The target is a predicted transcriptional regulator from Eubacteriales.

Target sequence: MIKYDRFWVTMKERGITQYDLYEHYEITRSLLDRLRKNKNIEIFTIDRLCSILHCDIEDIVEHIPDPDEMNNNPKEISEKNSSSSENKKNSL

Starting minibinder sequence: NSIKEILDKVIDEMDDLAMEFIFGEEDEEEALAASEEEEEEKRREVPELFRKYRRKVREIAKSAEDEDEAKRELLDVLEEFVEEIERVRQ

Backbone model:
């Protein structure tokens, strides 16, 4: 499944609010609602969000394997983490 | 920095409230259909309130030296913002 939880985190880390996206970047309320509800979003829209937030796709979208995937991946990618170390990267 | 974390949470809450106001209980369609002057006026006032209060909380966090005092002040401003949103709503 696809989740956009990272988008909301990235948005806040960049100091950009939903208001900013709506008012200054012409992001529609419908799009924000889709992001909130983890609905289908076109890849070129993801590209646009990356441009606005100055980030990469993995900072917006997360793939979460379904529980019934037979890949016997018990520990799960969810914690291979690292790259997500979130290391705020305070702007170096 | 704990103050920064509190600041971020307060701004997040204010942002959610402002956008909830703009969305209403519905996506934009119903708000646009009502396109009355009252609705248009509310749409202009809420962004102004959000910008005003976002500036206030950022200034508090910037000048704060005591974490507990900063938290108290930031929450007070958040409550004030909620009251303003409620006032604009009715």
């Amino acid at each position: 499944m696809i989740k956009y939880d990272r988008f909301w985190v990235t948005m806040k880390e960049r100091g950009i609010t939903q208001y900013d996206l709506y008012e200054h970047y012409e992001i529609t309320r419908s799009l924000l609602d889709r992001l909130r509800k983890n609905k289908n979003i076109e890849i070129f829209t993801i590209d646009r969000l990356c441009s606005i937030l100055h980030c990469d796709i993995e900072d917006i979208v997360e793939h979460i394997p379904d529980p019934d995937e037979m890949n016997n991946n018990p520990k799960e990618i969810s914690e291979k983490n690292s790259s997500s170390s979130e290391n705020k990267k305070n702007s170096l | 920095n704990s103050i920064k974390e509190i600041l971020d949470k307060v701004i997040d809450e204010m942002d959610d409230l402002a956008m909830e106001f703009i969305f209403g209980e519905e996506d934009e369609e119903e708000a646009l259909a009502a396109s009355e002057e009252e609705e248009e006026e509310k749409r202009r006032e809420v962004p102004e309130l959000f910008r005003k209060y976002r500036r206030k909380v950022r200034e508090i966090a910037k000048s704060a030296e005591d974490e507990d005092e900063a938290k108290r002040e930031l929450l007070d401003v958040l409550e004030e913002f909620v009251e303003e949103i409620e006032r604009v709503r009715q």

Every structure and outcome here is computed, and nothing has been measured in a lab.

Does changing R to L at position 51 affect how the binder binds the target? It doesn't appear to: predicted binding stays about the same. R51, in the binder's third helix, both hydrogen-bonds to the target's Y19 and packs against it. Leucine keeps the packing but has no polar group to make the hydrogen bond, which suggests that this bond contributes little. The starting design remains the best design so far.

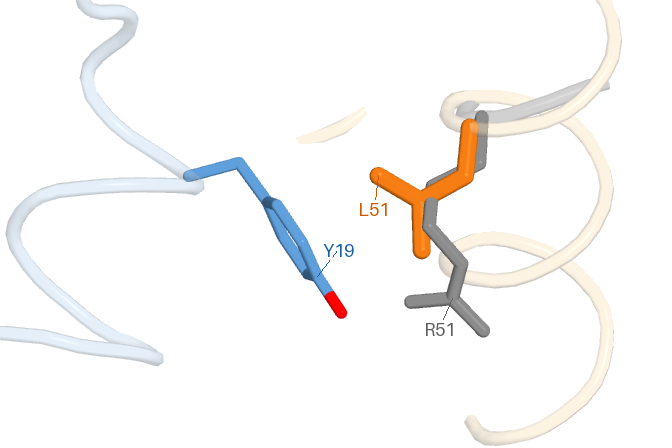
R to L at binder position 51 beside the target's Y19, with the old side chain in gray, the new one in orange and target residues in blue. Only one of the repeated predictions is pictured each time, with dashes for its possible hydrogen bonds; the discussion ignores those that don't recur across predictions.

Is a variant with D to S at position 15 and F to W at position 23 worth synthesizing if my goal is tighter predicted binding? No, it is expected to bind worse. Both positions lie in the binder's first helix. D15 rests against the target's T17 and Q18 and hydrogen-bonds to Q18 and to the backbone of Q18 and Y19, while F23 lies against the target's R29. The variant cannot be placed reliably on the target, so its contacts are unknown. Serine may be too short to replace the aspartate, or tryptophan too bulky for the site. Neither substitution is kept.

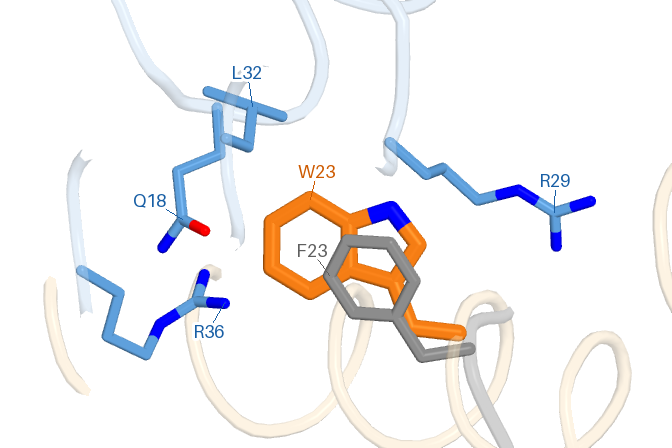
F to W at binder position 23, overlaid on the earlier design's pose, with the target's Q18, R29, L32 and R36.

How does a variant with D to S at position 12 and A to I at position 18 compare with the best design so far? It is predicted to outperform it. In the first helix, the binder's D12 packs against the target's K12 and forms a salt bridge with it, whereas serine only grazes that lysine. The binder's A18 has no consistent contact, but the larger isoleucine reaches the target's Y19. The binder's R51 also loses its hold on Y19.

New nonpolar packing on the tyrosine ring could outweigh the loss of these polar contacts, though the two substitutions are not tested separately. Both are carried forward.

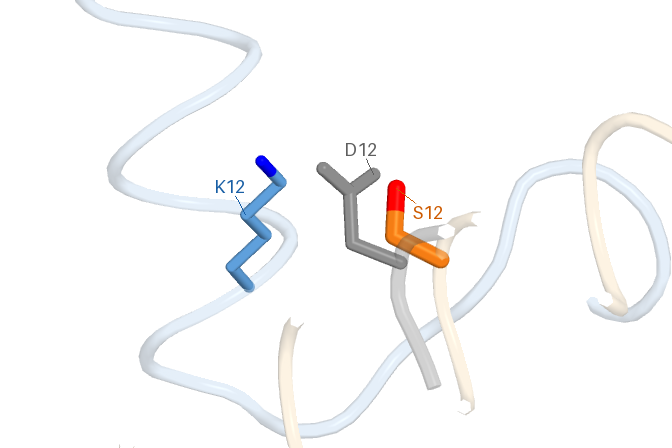
D to S at binder position 12, with the target's K12.

After D to I at position 8, how well does this binder bind? Better than before, according to the prediction. D8, early in the first helix, makes no lasting contact with the target, while isoleucine there packs against the target's K12. Lysine carries its charge at the end of a long hydrocarbon stem, and a nonpolar side chain can lie along that stem, which may explain the gain. I8 joins the best design so far.

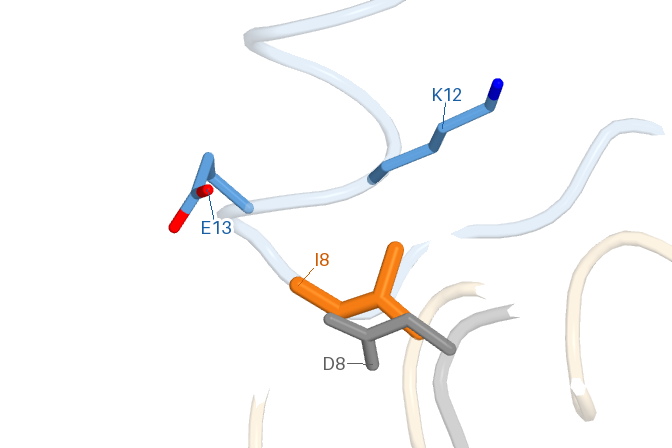
D to I at binder position 8, with the target's K12 and E13.

Would F to Y at position 23 be a step backward for this binder? Yes, predicted binding worsens sharply. In the best design so far, the binder's F23 sits against the target's Y22 and R29. Tyrosine adds only a hydroxyl group to the ring, yet the variant has no dependable bound arrangement. The site may lack room for the hydroxyl or a partner to hydrogen-bond with it. F23 stays.

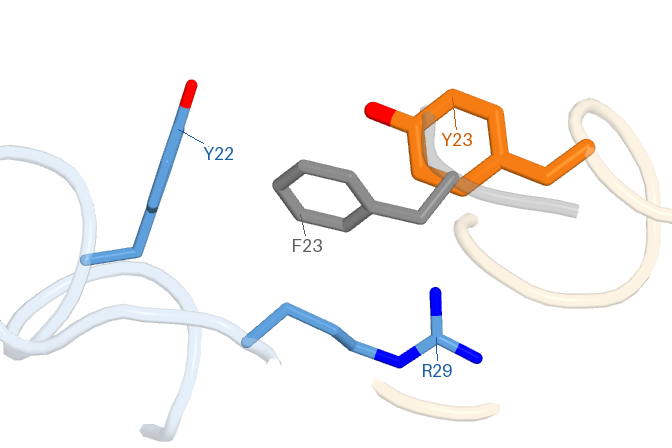
F to Y at binder position 23, overlaid on the earlier design's pose, with the target's Y22 and R29.

True or false: G to Q at position 24, together with R to Q at position 54, strengthens modelled binding to the target. False; binding is predicted to get much weaker. The binder's G24, at the end of the first helix, just brushes the target's R29, and glutamine there finds no steady partner. In the third helix, R54 forms a salt bridge with the target's D20, but the shorter, neutral glutamine makes only a glancing contact with the target's T17. Losing the charge pair is a plausible cause, although replacing the glycine may matter as much. Both substitutions are dropped.

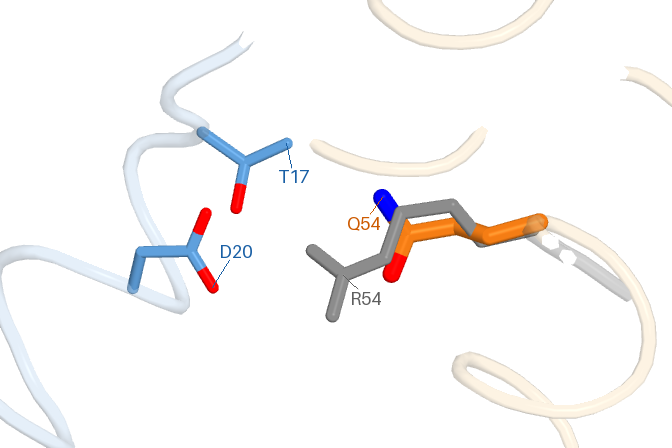
R to Q at binder position 54, with the target's T17 and D20.

Tell me whether F to V at position 23 affects how the binder binds the target. It seems to: predicted binding weakens greatly. The phenylalanine's contacts with the target's Y22 and R29 give way to a complex too uncertain to interpret. Valine is nonpolar but short, so it probably cannot span the same surface, and its branching near the backbone suits a helix less well. The best design so far is unchanged.

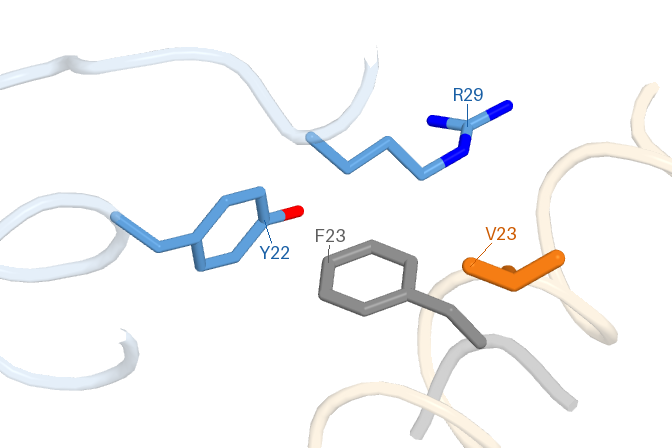
F to V at binder position 23, with the target's Y22 and R29.

If I want tighter predicted binding, is the variant with G to N at position 24 worth making? No, it is expected to bind far worse. The binder's G24 has only a faint contact with the target's R29, yet with asparagine in its place no convincing pose emerges. That contact alone hardly explains so large a loss. Since the variant carrying glutamine here also fares badly, the end of this helix may need glycine's small size or backbone freedom. G24 is retained.

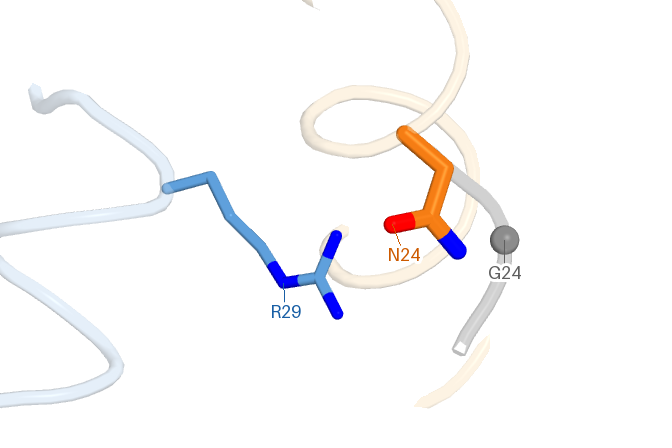
G to N at binder position 24, overlaid on the earlier design's pose, with the target's R29.

Evaluate how F to L at position 23 affects this binder compared with the best design so far. It is predicted to underperform by a wide margin. Leucine is nonpolar and comfortable in a helix, but the way this variant sits on the target is again unresolved. Taken with the tryptophan, tyrosine and valine variants, this suggests that the target's Y22 and R29 favor a flat ring of just phenylalanine's size and polarity. The binder keeps F23.

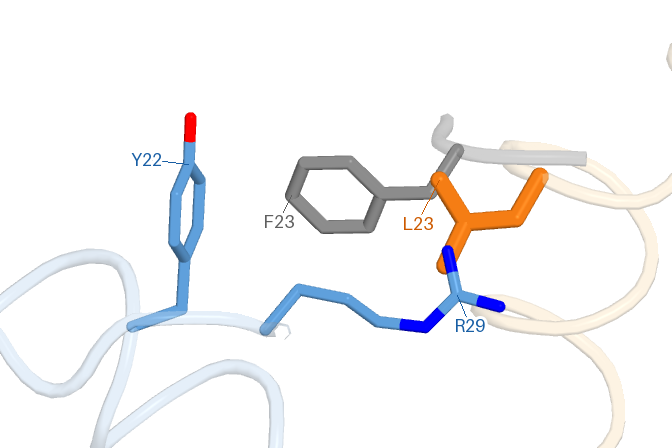
F to L at binder position 23, overlaid on the earlier design's pose, with the target's Y22 and R29.

After E to Y at position 28 and F to P at position 50, how well does this binder bind? It is predicted to bind much less well than before. E28, in the binder's second helix, has no regular contact with the target, whereas F50 in the third helix packs against the target's T17 and Y19. The variant yields no trustworthy placement. Proline removes the aromatic ring and tends to break helices, making it the likelier cause, but an effect of the tyrosine cannot be excluded. Neither is carried forward.

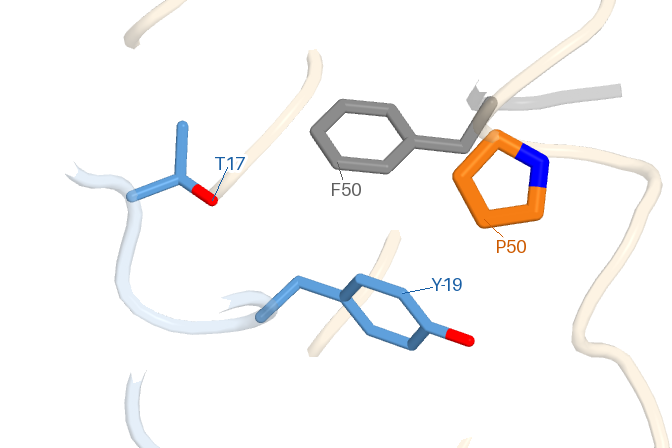
F to P at binder position 50, with the target's T17 and Y19.

Would E to I at position 25 and E to L at position 29 set this binder back? Yes, the modelled binding is far poorer. The binder's position 25 lies in the loop after the first helix and position 29 in the second helix, and neither touches the target consistently before or after. Nearby, the binder's E26 gains a hydrogen bond to the target's Y22, and its D27 gains a salt bridge with the target's R29.

These added contacts do not explain the decline. Swapping two charged residues for nonpolar ones may rearrange the loop unfavorably. The glutamates stay.

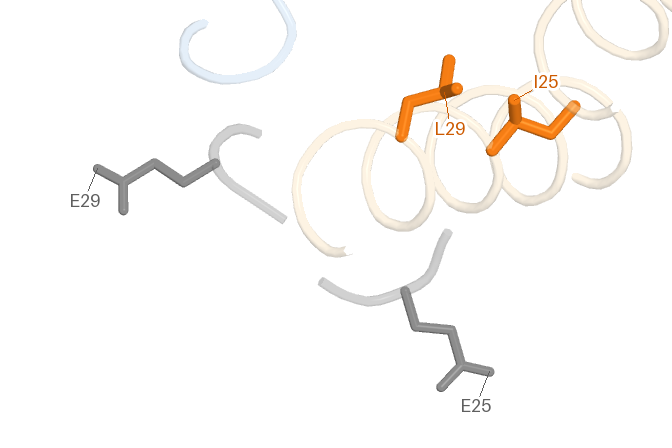
E to I at binder position 25 and E to L at position 29, with the old binder overlaid on the new pose and no target residue close enough to draw.

True or false: D to S at position 15, combined with E to K at position 28, strengthens computed binding. False; the prediction is for much weaker binding. The binder's D15 hydrogen-bonds to the target's Q18 and the backbone of Q18 and Y19, while E28 has no stable partner on the target. With both replaced, the binder's position on the target is uncertain.

A carboxylate is well suited to accepting hydrogen bonds from neighboring backbone NH groups, which serine's single hydroxyl is unlikely to match. Both variants with S15 fare poorly, though each carries another substitution, here a charge reversal. This pair is also discarded.

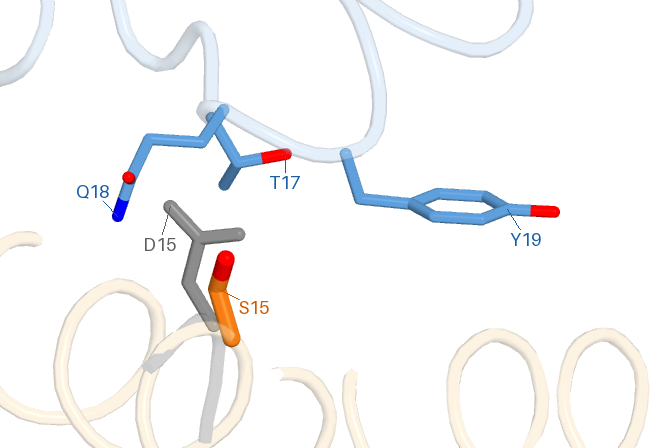
D to S at binder position 15, overlaid on the earlier design's pose, with the target's T17, Q18 and Y19.

Do I to V at position 18 and F to I at position 50 affect how the binder binds the target? They seem to: predicted binding weakens. The binder's V18 still meets the target's Y19, as I18 does. I50 also keeps its contact with Y19 but loses the one phenylalanine makes with the target's T17, and the binder's P47 no longer packs on Y19. Two smaller side chains probably leave this patch less well filled, though their separate effects are unknown. I18 and F50 are kept.

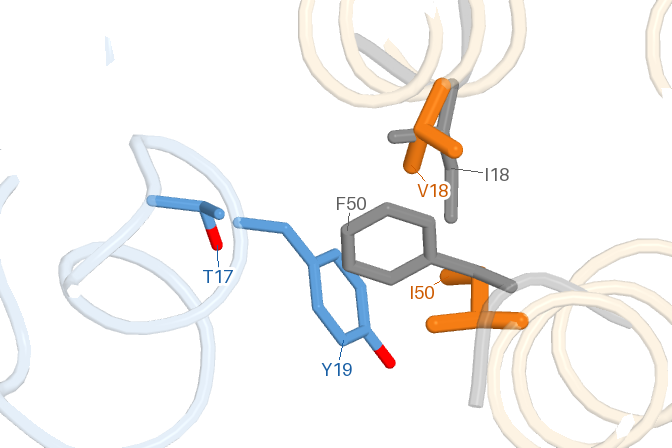
F to I at binder position 50 and I to V at position 18, with the target's T17 and Y19.

Is the variant with K to R at position 4 worth synthesizing if I am after tighter predicted binding? Yes, likely worth it, as the modelled binding improves. K4, near the start of the binder's first helix, has no persistent contact with the target, whereas arginine hydrogen-bonds to the backbone of the target's E13. The charge is the same, so the benefit may come from arginine's longer reach and broader hydrogen-bonding head. R4 becomes part of the best design so far.

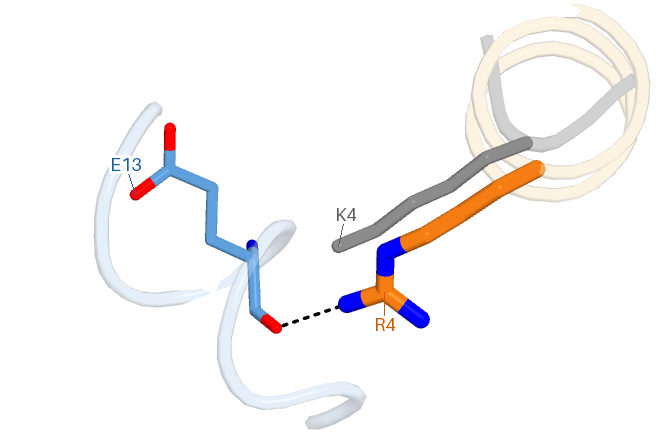
K to R at binder position 4, with the target's E13.

How do P to G at position 47 and A to K at position 70 leave this binder compared with the best design so far? The variant is expected to outperform it. P47, in the binder's third helix, packs against the target's Y19, while glycine scarcely reaches it. Position 70, in the fourth helix, makes no steady target contact as either alanine or lysine. The contacts do not account for the gain. Removing a rigid proline might let the third helix settle differently, but either substitution could be responsible. Both are carried forward.

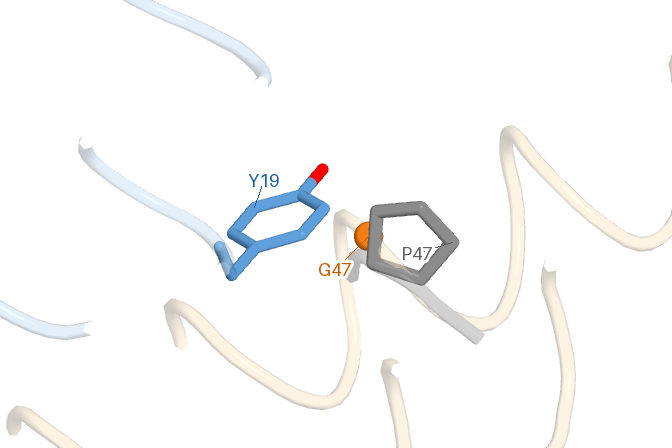
P to G at binder position 47, with the target's Y19.

After E to A at position 30, how well does this binder bind? It is predicted to bind about as well as before. Position 30, in the binder's second helix, stays out of regular contact with the target as either residue. The binder's R54 picks up a hydrogen bond to the backbone of the target's G15, with no evident benefit. The substitution is not kept.

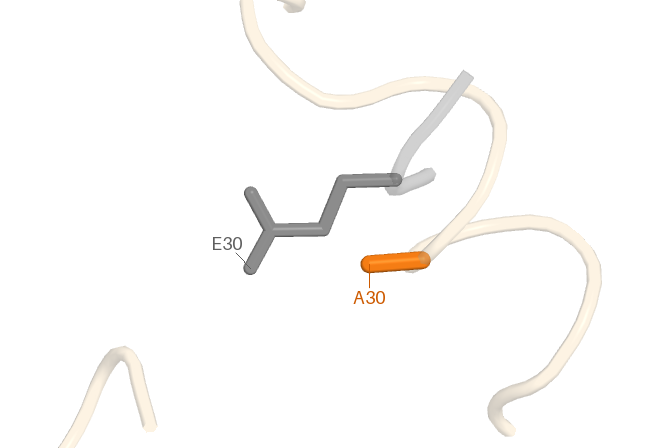
E to A at binder position 30, with no target residue close enough to draw.

Which design comes out best overall? It is the one combining K to R at position 4, D to I at position 8, D to S at position 12, A to I at position 18, P to G at position 47 and A to K at position 70. It is predicted to bind far better than the starting design, with a confidently modelled interface.

Final sequence: NSIREILIKVISEMDDLIMEFIFGEEDEEEALAASEEEEEEKRREVGELFRKYRRKVREIAKSAEDEDEKKRELLDVLEEFVEEIERVRQ

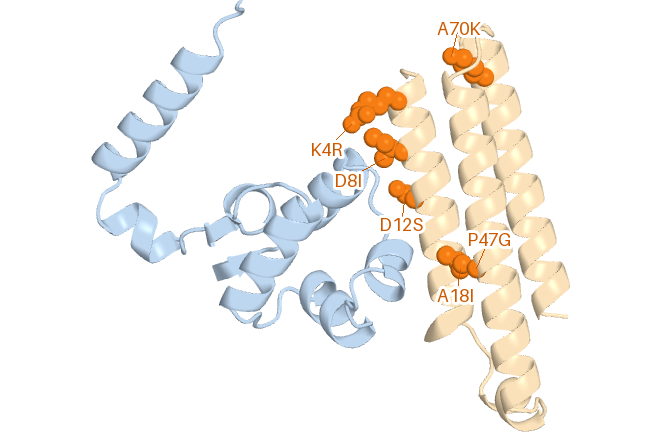
The whole final complex, with the target in pale blue, the binder in pale orange and the side chains that differ from the start as orange spheres.

What does this target want from a binder? The predictions favor ample nonpolar packing around the target's Y19, supplied by the binder's I18, M19, I22 and F50, with F50 also covering the target's T17. They favor phenylalanine at binder position 23, which packs on the target's Y22 and R29 and hydrogen-bonds to R29 through its backbone, followed by glycine at position 24. They also favor isoleucine at position 8 against the target's K12, and arginine at position 4, although its hydrogen bond is not among the final design's steady contacts.

The polar contacts to preserve appear to be the binder's D15 with the target's Q18 and Y19 backbone, D16 with the target's Q18, and R54 with the target's D20, though none of these binder residues is changed on its own. The salt bridge from binder position 12 and the hydrogen bond from position 51 look dispensable.

The predictions argue most directly against replacing F23 or G24. From paired substitutions, they also caution against serine at position 15, glutamine at 54, proline at 50, shrinking positions 18 and 50 together, and trading the glutamates at 25 and 29 for nonpolar side chains.